Review of minibinder variants against a Sphingomonadales MutT protein

The target was a protein from Sphingomonadales annotated as DNA mismatch repair protein MutT, possibly a single domain of it. The site consisted of an exposed strand edge and the loops beside it, where several acidic residues surround a small hydrophobic patch.

Target sequence: MPPLLPRSLHRLALRVAHRLRHVWRRLAKPQLRGVSVILRDPDGRVLFVRHAYGPPDWSLPGGGIARGEAPEAAARREMAEELGLTLGPVSELGTIEETISGAPHTAYLFLAEIDDAPVPDGREIVEVRFAMPDDPPQPVSGLAERRIGYLLKA

Starting minibinder, 90 residues: SDDEANASLTIEGPGASPDAFSFEIKDGKVTITQKAKKIAKGTRITFNVPRKYVIQVYKKFGRVAKDHPQYEIEIVKDPKSDWYTVTFII

The predicted pose of the binder on its target:
């Protein structure tokens, strides 16, 4: 699409395209590989999220890794799309092998320090909450709890 | 603007007091002052603001509430508008 539109309409078209692509990826692709991101503020709080869909448990932000996409690139993309965050340095803490709906899944776990407010997009993430990692908001997903355990032991 | 005038602060819970904090948005600038010396645990301090003030509220509250380093922060987008509630939970 040629960039002849005003800047505001161009941004709207990009947002719509990103939303449609995001929904399509969820429906069309098996979730064999994903990222999970521990976002930590200067006071040591970790960001937990509630999604617009699925279980109401508090979880970590993240998402699936697109075909041909590096895990770190996926982490940066998901944080920008869902929370409006451009990350600085990102540390890979490790991977977790798990089974979701009977299929193997690899979760790539990242840590990033943030000093900006996350702003949920209202489409994927409707609510975010900063809490100390040793006292997460309840109910917390078992996956998030296990992943925070990596941080607390490291 | 109307958005600046309609932005609000609500304090609920054990430490609720109309004088616990002051809050103003004027000429694009958020000002938050803690007036109460201590805020009781469990108190919820909620700001309702347009998207463009969320970051200022987040950062400026953190600077004035230093004696409560373990408070939680909740940010919720209104489903029907580009307004947000930013809640600090002591």
């Amino acid at each position: 699409m040629p960039p002849l539109l005003p800047r505001s309409l161009h941004r709207l078209a990009l947002r719509v395209a990103h939303r449609l692509r995001h929904v399509w990826r969820r429906l069309a692709k098996p979730q064999l590989r994903g990222v999970s991101v521990i976002l930590r503020d200067p006071d040591g709080r970790v960001l937990f999220v509630r999604h617009a869909y699925g279980p109401p448990d508090w979880s970590l932000p993240g998402g699936g890794i697109a075909r041909g996409e590096a895990p770190e690139a996926a982490a940066r993309r998901e944080m920008a799309e869902e929370l409006g965050l451009t990350l600085g340095p990102v540390s890979e803490l490790g991977t977790i092998e798990e089974t979701i709906s009977g299929a193997p899944h690899t979760a790539y776990l990242f840590l990033a320090e943030i000093d900006d407010a996350p702003v949920p997009d209202g489409r994927e993430i409707v609510e975010v909450r900063f809490a100390m990692p040793d006292d997460p908001p309840q109910p917390v997903s078992g996956l998030a709890e296990r992943r925070i355990g990596y941080l607390l032991k490291a | 603007s109307d958005d600046e005038a309609n932005a609000s602060l609500t304090i609920e819970g054990p430490g609720a007091s109309p004088d616990a904090f002051s809050f103003e948005i004027k000429d694009g600038k958020v000002t938050i002052t803690q007036k109460a010396k201590k805020i009781a645990k469990g108190t919820r301090i909620t700001f309702n603001v347009p998207r463009k003030y969320v970051i200022q509220v987040y950062k400026k509250f953190g600077r004035v509430a230093k004696d409560h380093p373990q408070y939680e922060i909740e940010i919720v987008k209104d489903p029907k508008s580009d307004w947000y509630t930013v809640t600090f939970i002591i």

In the starting design, strand 5 of the binder paired with the target strand running from V126 to A131. Binder helix 2 lay against target D116, A117, V119 and F130, while strand 6 reached target V119 and P120. Residues below belong to the binder unless identified as the target's. All structures and binding effects were computed rather than measured, so they may be mistaken.

1. I89W was predicted to bind about as tightly as the starting design. On strand 6, isoleucine only grazed target R129, and the larger tryptophan did no more. The position appeared too peripheral for extra bulk to matter, and the mutation was not kept.

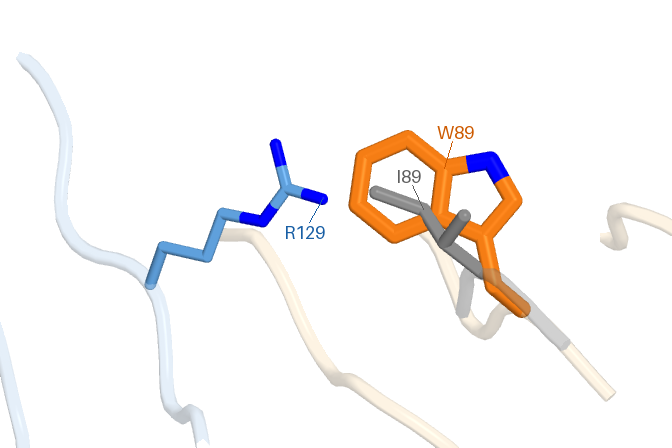
I89W near target R129, with the old side chain in gray, the new one in orange and the target in blue. These views use one predicted model apiece and draw its polar contacts as dashes; the text counts only contacts that most of the models share.

2. E72Q also left predicted binding essentially unchanged. The strand 5 glutamate had formed a salt bridge with target R129 but sat near the like charge of target D135. Glutamine removed both interactions and still rested against target A131, so the lost attraction and the relieved repulsion may have cancelled. The starting design remained the best so far.

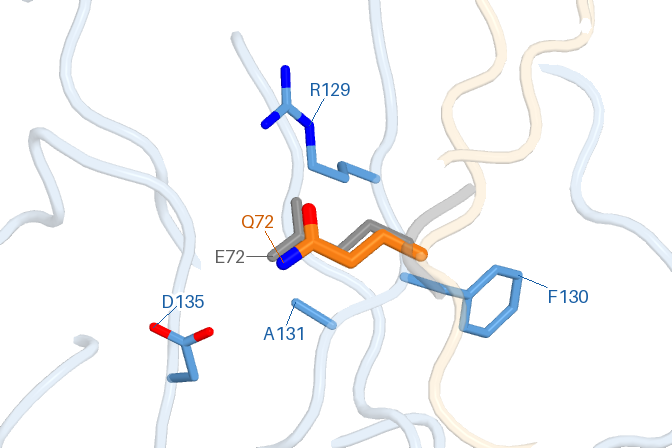
E72Q with target R129, F130, A131 and D135.

3. With Y71K, the design was expected to be a much stronger binder. The strand 5 tyrosine had lain against target R45 and hydrogen-bonded to it through the backbone, whereas lysine only brushed target R45, D135 and their neighbors. The backbone of Q70 now bonded to target R45 in place of P69, and E72 settled against target R129, clear of target D135. These contacts did not fully explain so large a gain, though a positive charge may have suited the acidic surroundings. Y71K was carried forward.

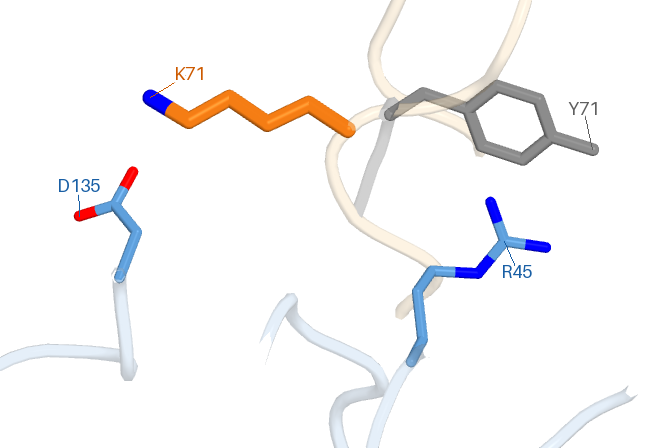
Y71K with target R45 and D135.

4. K77L was predicted to bind much more weakly than the best design so far and was dropped. Leucine preserved this strand 5 position's backbone hydrogen bond with target V126 but lost the contact with target G122. That was a small change for such a penalty, so the lysine's charge may also have mattered beside an acidic target loop.

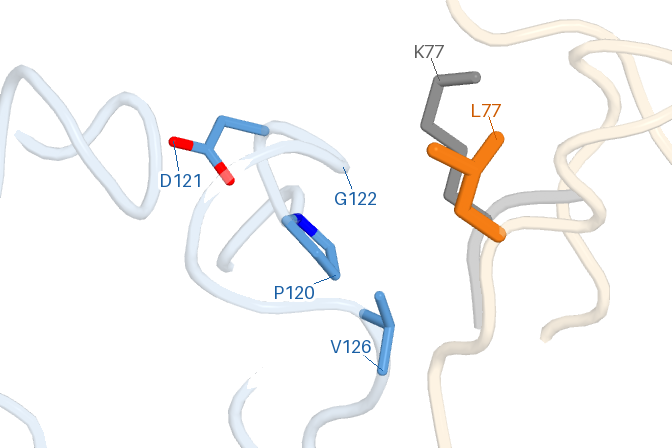
K77L with target P120, D121, G122 and V126.

5. Y58E+E72Y was expected to be a far weaker binder, and no reliable binding arrangement emerged for it. Y58 on helix 2 had covered target D116, A117 and F130, while E72 had paired with target R129. Replacing an aromatic ring with an acid beside target D116 was a plausible cause, although the step did not separate the mutations. Neither was kept.

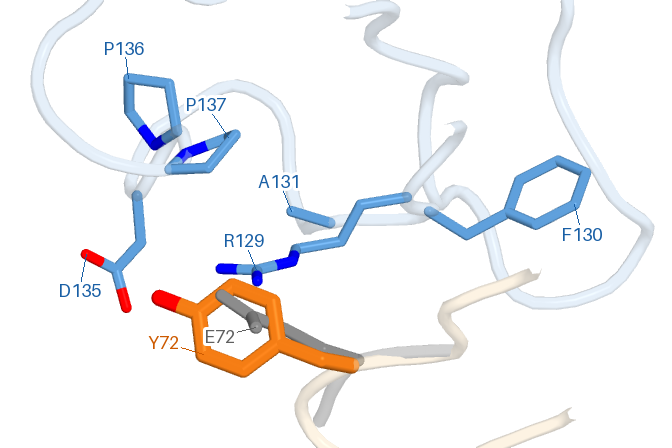
E72Y with target R129, F130, A131 and D135.

6. For I75K+K77R, predicted binding was again much weaker, and the binder could not be placed with confidence. I75 had sat against target P118 and V128 and shared backbone hydrogen bonding with the latter, while K77 had met target G122 and V126. A charge in the hydrophobic patch was probably more disruptive than exchanging lysine for arginine, but either could have contributed. Both were discarded.

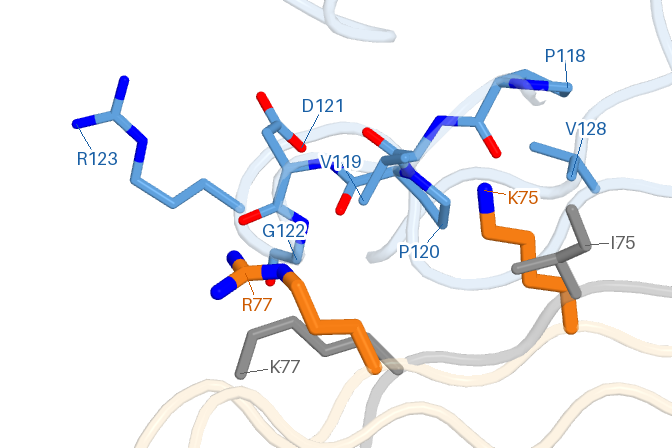
I75K+K77R laid onto the earlier design's pose, with target P118 through R123 and V128.

7. Y84V gave a design predicted to bind far more weakly. From strand 6, tyrosine had stretched across target V119 and P120 and hydrogen-bonded to the proline's backbone. Valine, short and lacking a hydroxyl, scarcely reached target V119. New contacts from E74 to target R129 and from K77 to target P120 apparently did not compensate, and Y84 stayed.

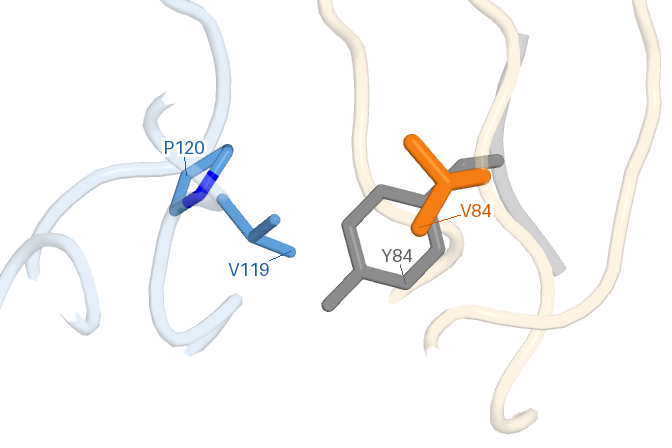
Y84V with target V119 and P120.

8. The I73V variant was expected to be a weaker binder. Valine retained the strand pairing and side-chain contact with target F130 but no longer reached target R45. Although E74 gained a contact with target E127, the missing methyl group seemed to cost useful packing, and isoleucine was retained.

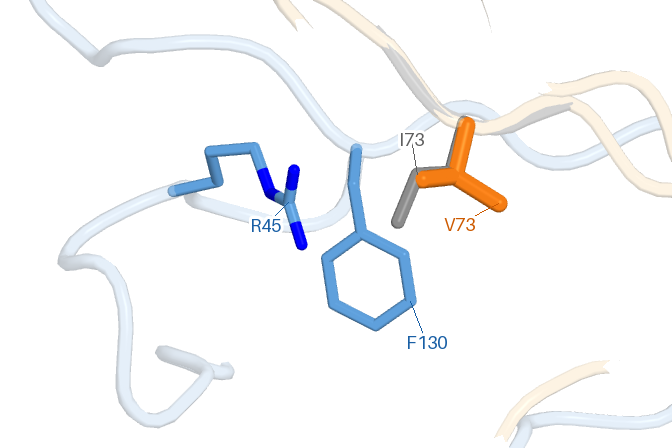
I73V with target R45 and F130.

9. G62R+E74I was predicted to bind more tightly. On helix 2, where glycine had made no lasting contact, arginine formed a salt bridge with target D115, though it also approached the positive target R45. On strand 5, E74 had been attracted to target R129 and repelled by target E127; isoleucine lay against both, probably using their nonpolar stems. E72 lost its contact with target A131. Either mutation could have supplied the gain, and both joined Y71K in the best design so far.

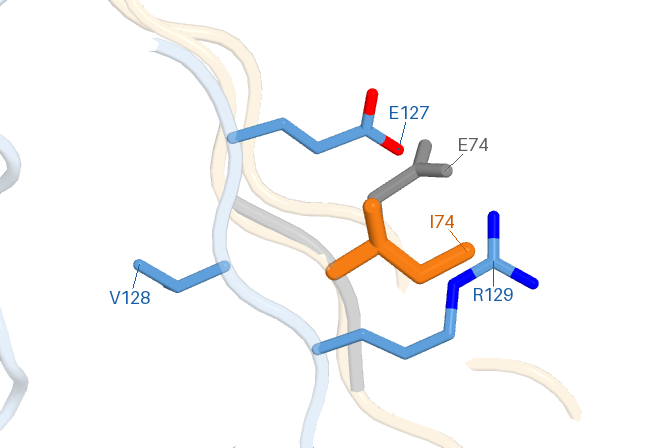
E74I with target E127, V128 and R129.

10. Much weaker binding was predicted for E72I+I73Y, which was set aside. I72 still touched target R129 but could not form the salt bridge. Y73 kept the contacts with target R45 and F130, including the strand pairing. The contacts explained little, since losing that salt bridge had been tolerated in step 2. The bulky ring may have fitted poorly, but it was not tested alone.

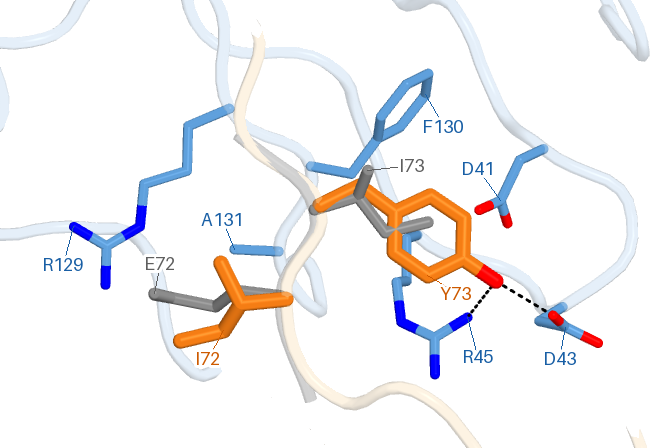
E72I+I73Y with target D41, D43, R45, R129, F130 and A131.

11. I73M+I75Q was expected to make a much weaker binder. The isoleucines' backbone hydrogen bonds with target F130 and V128 disappeared, leaving M73 against target R129 and Q75 against target E127. The whole binder shifted, and helix 2 lost contacts with target D115 and D116 while gaining others at target V119 and P120. Branched hydrophobic residues favor strands and probably held this one in register, so the original pair stayed.

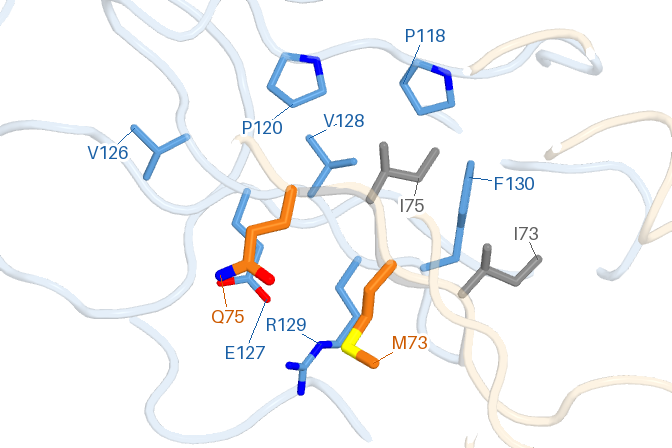
I73M+I75Q with target P118, P120 and V126 through F130.

12. R62F+Q70D was predicted to bind more weakly and was not kept. Phenylalanine leaned on target P42 and D43 but gave up the salt bridge with target D115. In the loop, D70 lost the backbone hydrogen bond to target R45. P69 took over that bond and K71 paired with target D43, yet the net effect was unfavorable. Both mutations made the binder more negative, which may have suited this acidic site poorly.

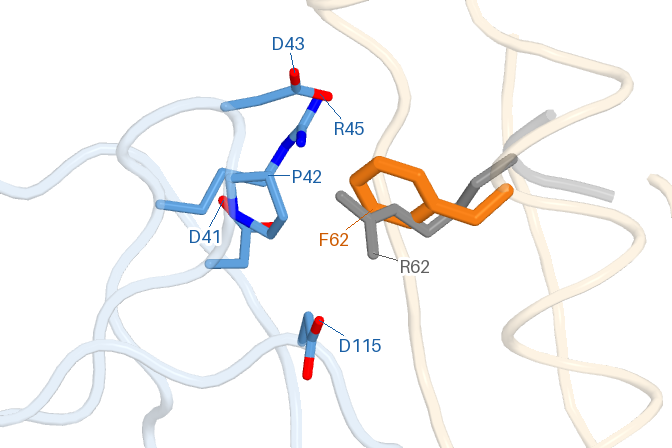
R62F with target D41, P42, D43, R45 and D115.

13. E72Q, now made in the design from step 9, produced no appreciable change in predicted binding. Glutamine stayed against target R129 and replaced the salt bridge with a hydrogen bond. As in step 2, a neutral polar side chain seemed sufficient, but with no advantage to it, E72 remained.

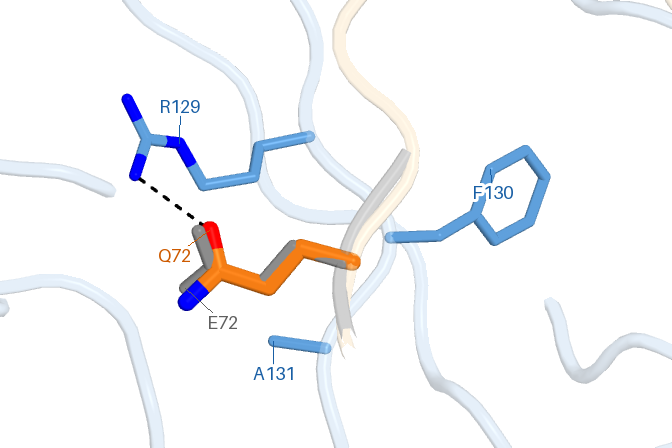
E72Q with target R129, F130 and A131.

14. With Y58W, a weaker binder was expected. Tryptophan covered target D116, A117 and F130 as tyrosine had and also reached target D115, but neighboring K59 lost its contact with target D116. The larger ring may have crowded the junction of helix and target loop, and tyrosine was retained.

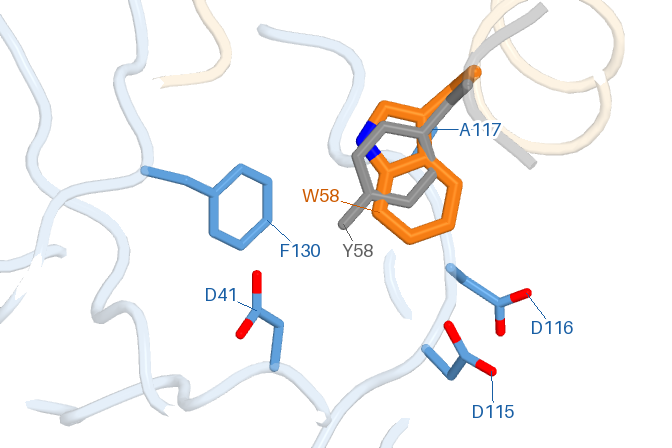
Y58W with target D41, D115, D116, A117 and F130.

15. G15D was predicted to bind about as well as the best design so far. Neither residue made a persistent target contact from this loop, which probably explained why the added charge mattered so little. The mutation was not adopted.

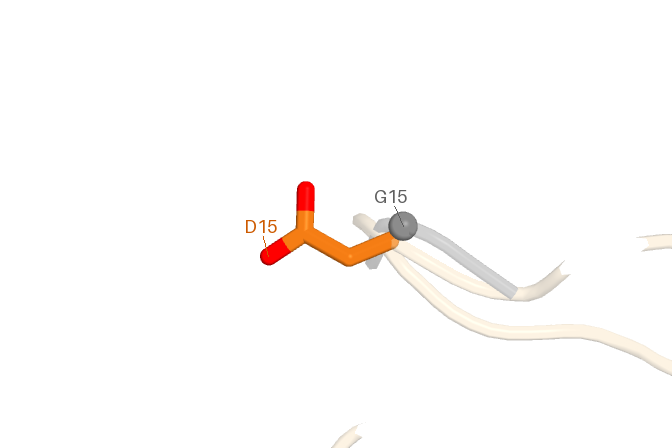
G15D, with no target residue near enough to be drawn.

16. I73D+Y84D was expected to bind far more weakly, and the variant had no dependable position on the target. I73 had rested on target R45 and F130, and Y84 on target V119 and P120. Short, charged aspartates were presumably unable to replace that packing and may have been repelled by nearby target acids. Their separate effects were unknown, and both were dropped.

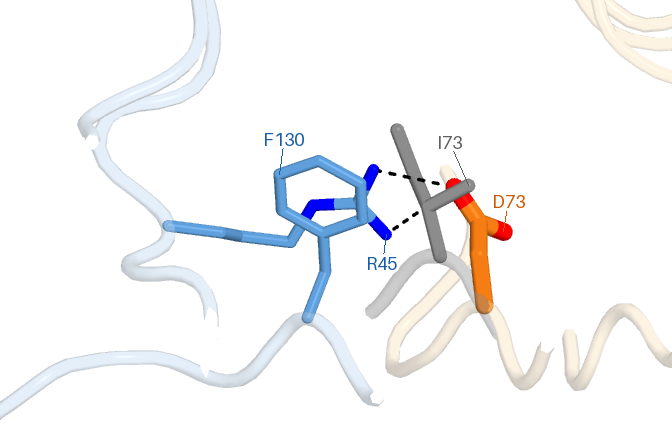
I73D with target R45 and F130.

17. I55N yielded a design expected to be a stronger binder. On helix 2, isoleucine had only skimmed target A117. Asparagine fitted against target D116 and A117, hydrogen-bonding to the aspartate and to the alanine's backbone. V54 also met target V119 and K59 formed a salt bridge with target D115, although I75 lost touch with target P120. A small amide appeared to match this polar stretch of loop, and I55N was carried forward.

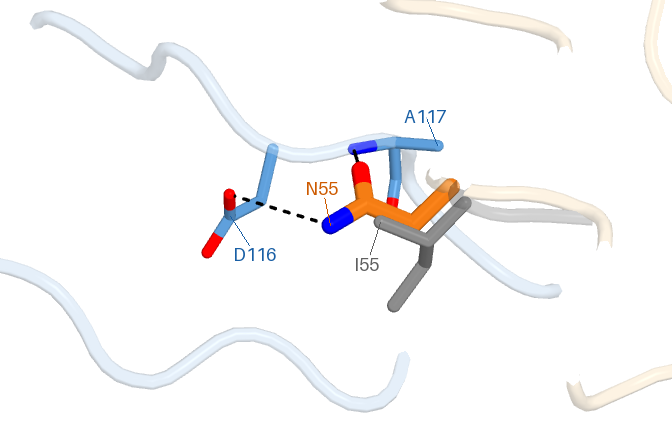
I55N with target D116 and A117.

18. N55Y was predicted to bind more weakly than the design from step 17. Tyrosine touched target D116 but made none of the asparagine's hydrogen bonds. Despite some new contacts from K59 and K77, V54 parted from target V119 and R62 from target P42. This suggested that compact hydrogen bonding mattered more here than bulk, and N55 stayed.

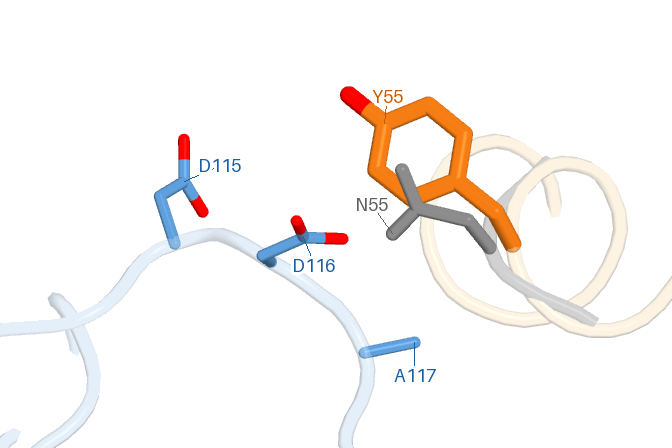
N55Y with target D115, D116 and A117.

The best design overall came from step 17 and carried I55N+G62R+Y71K+E74I. It was predicted to bind much more tightly than the starting design, with a confidently modelled interface.

Final sequence: SDDEANASLTIEGPGASPDAFSFEIKDGKVTITQKAKKIAKGTRITFNVPRKYVNQVYKKFRRVAKDHPQKEIIIVKDPKSDWYTVTFII

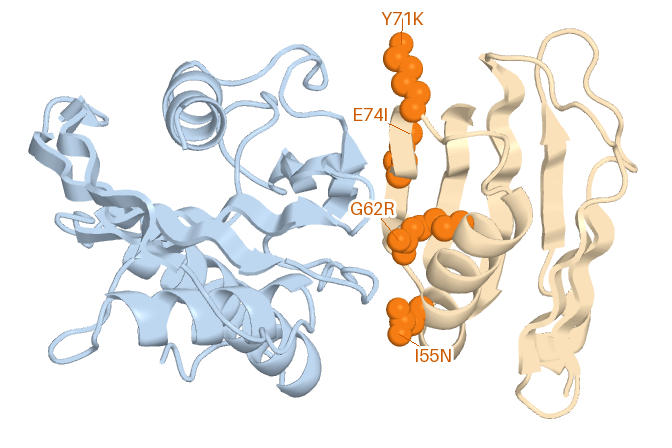
The final complex, with the target in pale blue, the binder in pale orange and the side chains that differ from the start as orange spheres.

The predictions favored a binder that paired its strand with the backbone of target V126, V128 and F130, supported by isoleucines at positions 73 and 75. Tyrosine suited position 58, over target A117 and F130, and position 84, over target V119 and P120. Around this core, the preference was for a small hydrogen-bonding residue at 55 and lysines at 71 and 77. K59 and R62 supplied positive charge facing target D43, D115 and D116, though the benefit of R62 was seen only together with the nonpolar I74. Position 72 accepted glutamate or glutamine, and the mutations tried at 15 and 89 made little difference.

The predictions argued against shortening I73 or Y84, enlarging Y58, placing a bulky residue at 55 or replacing K77 with leucine. On the evidence of paired mutations, they also disfavored charged or polar residues at 73 and 75, and acids in place of the tyrosines at 58 and 84.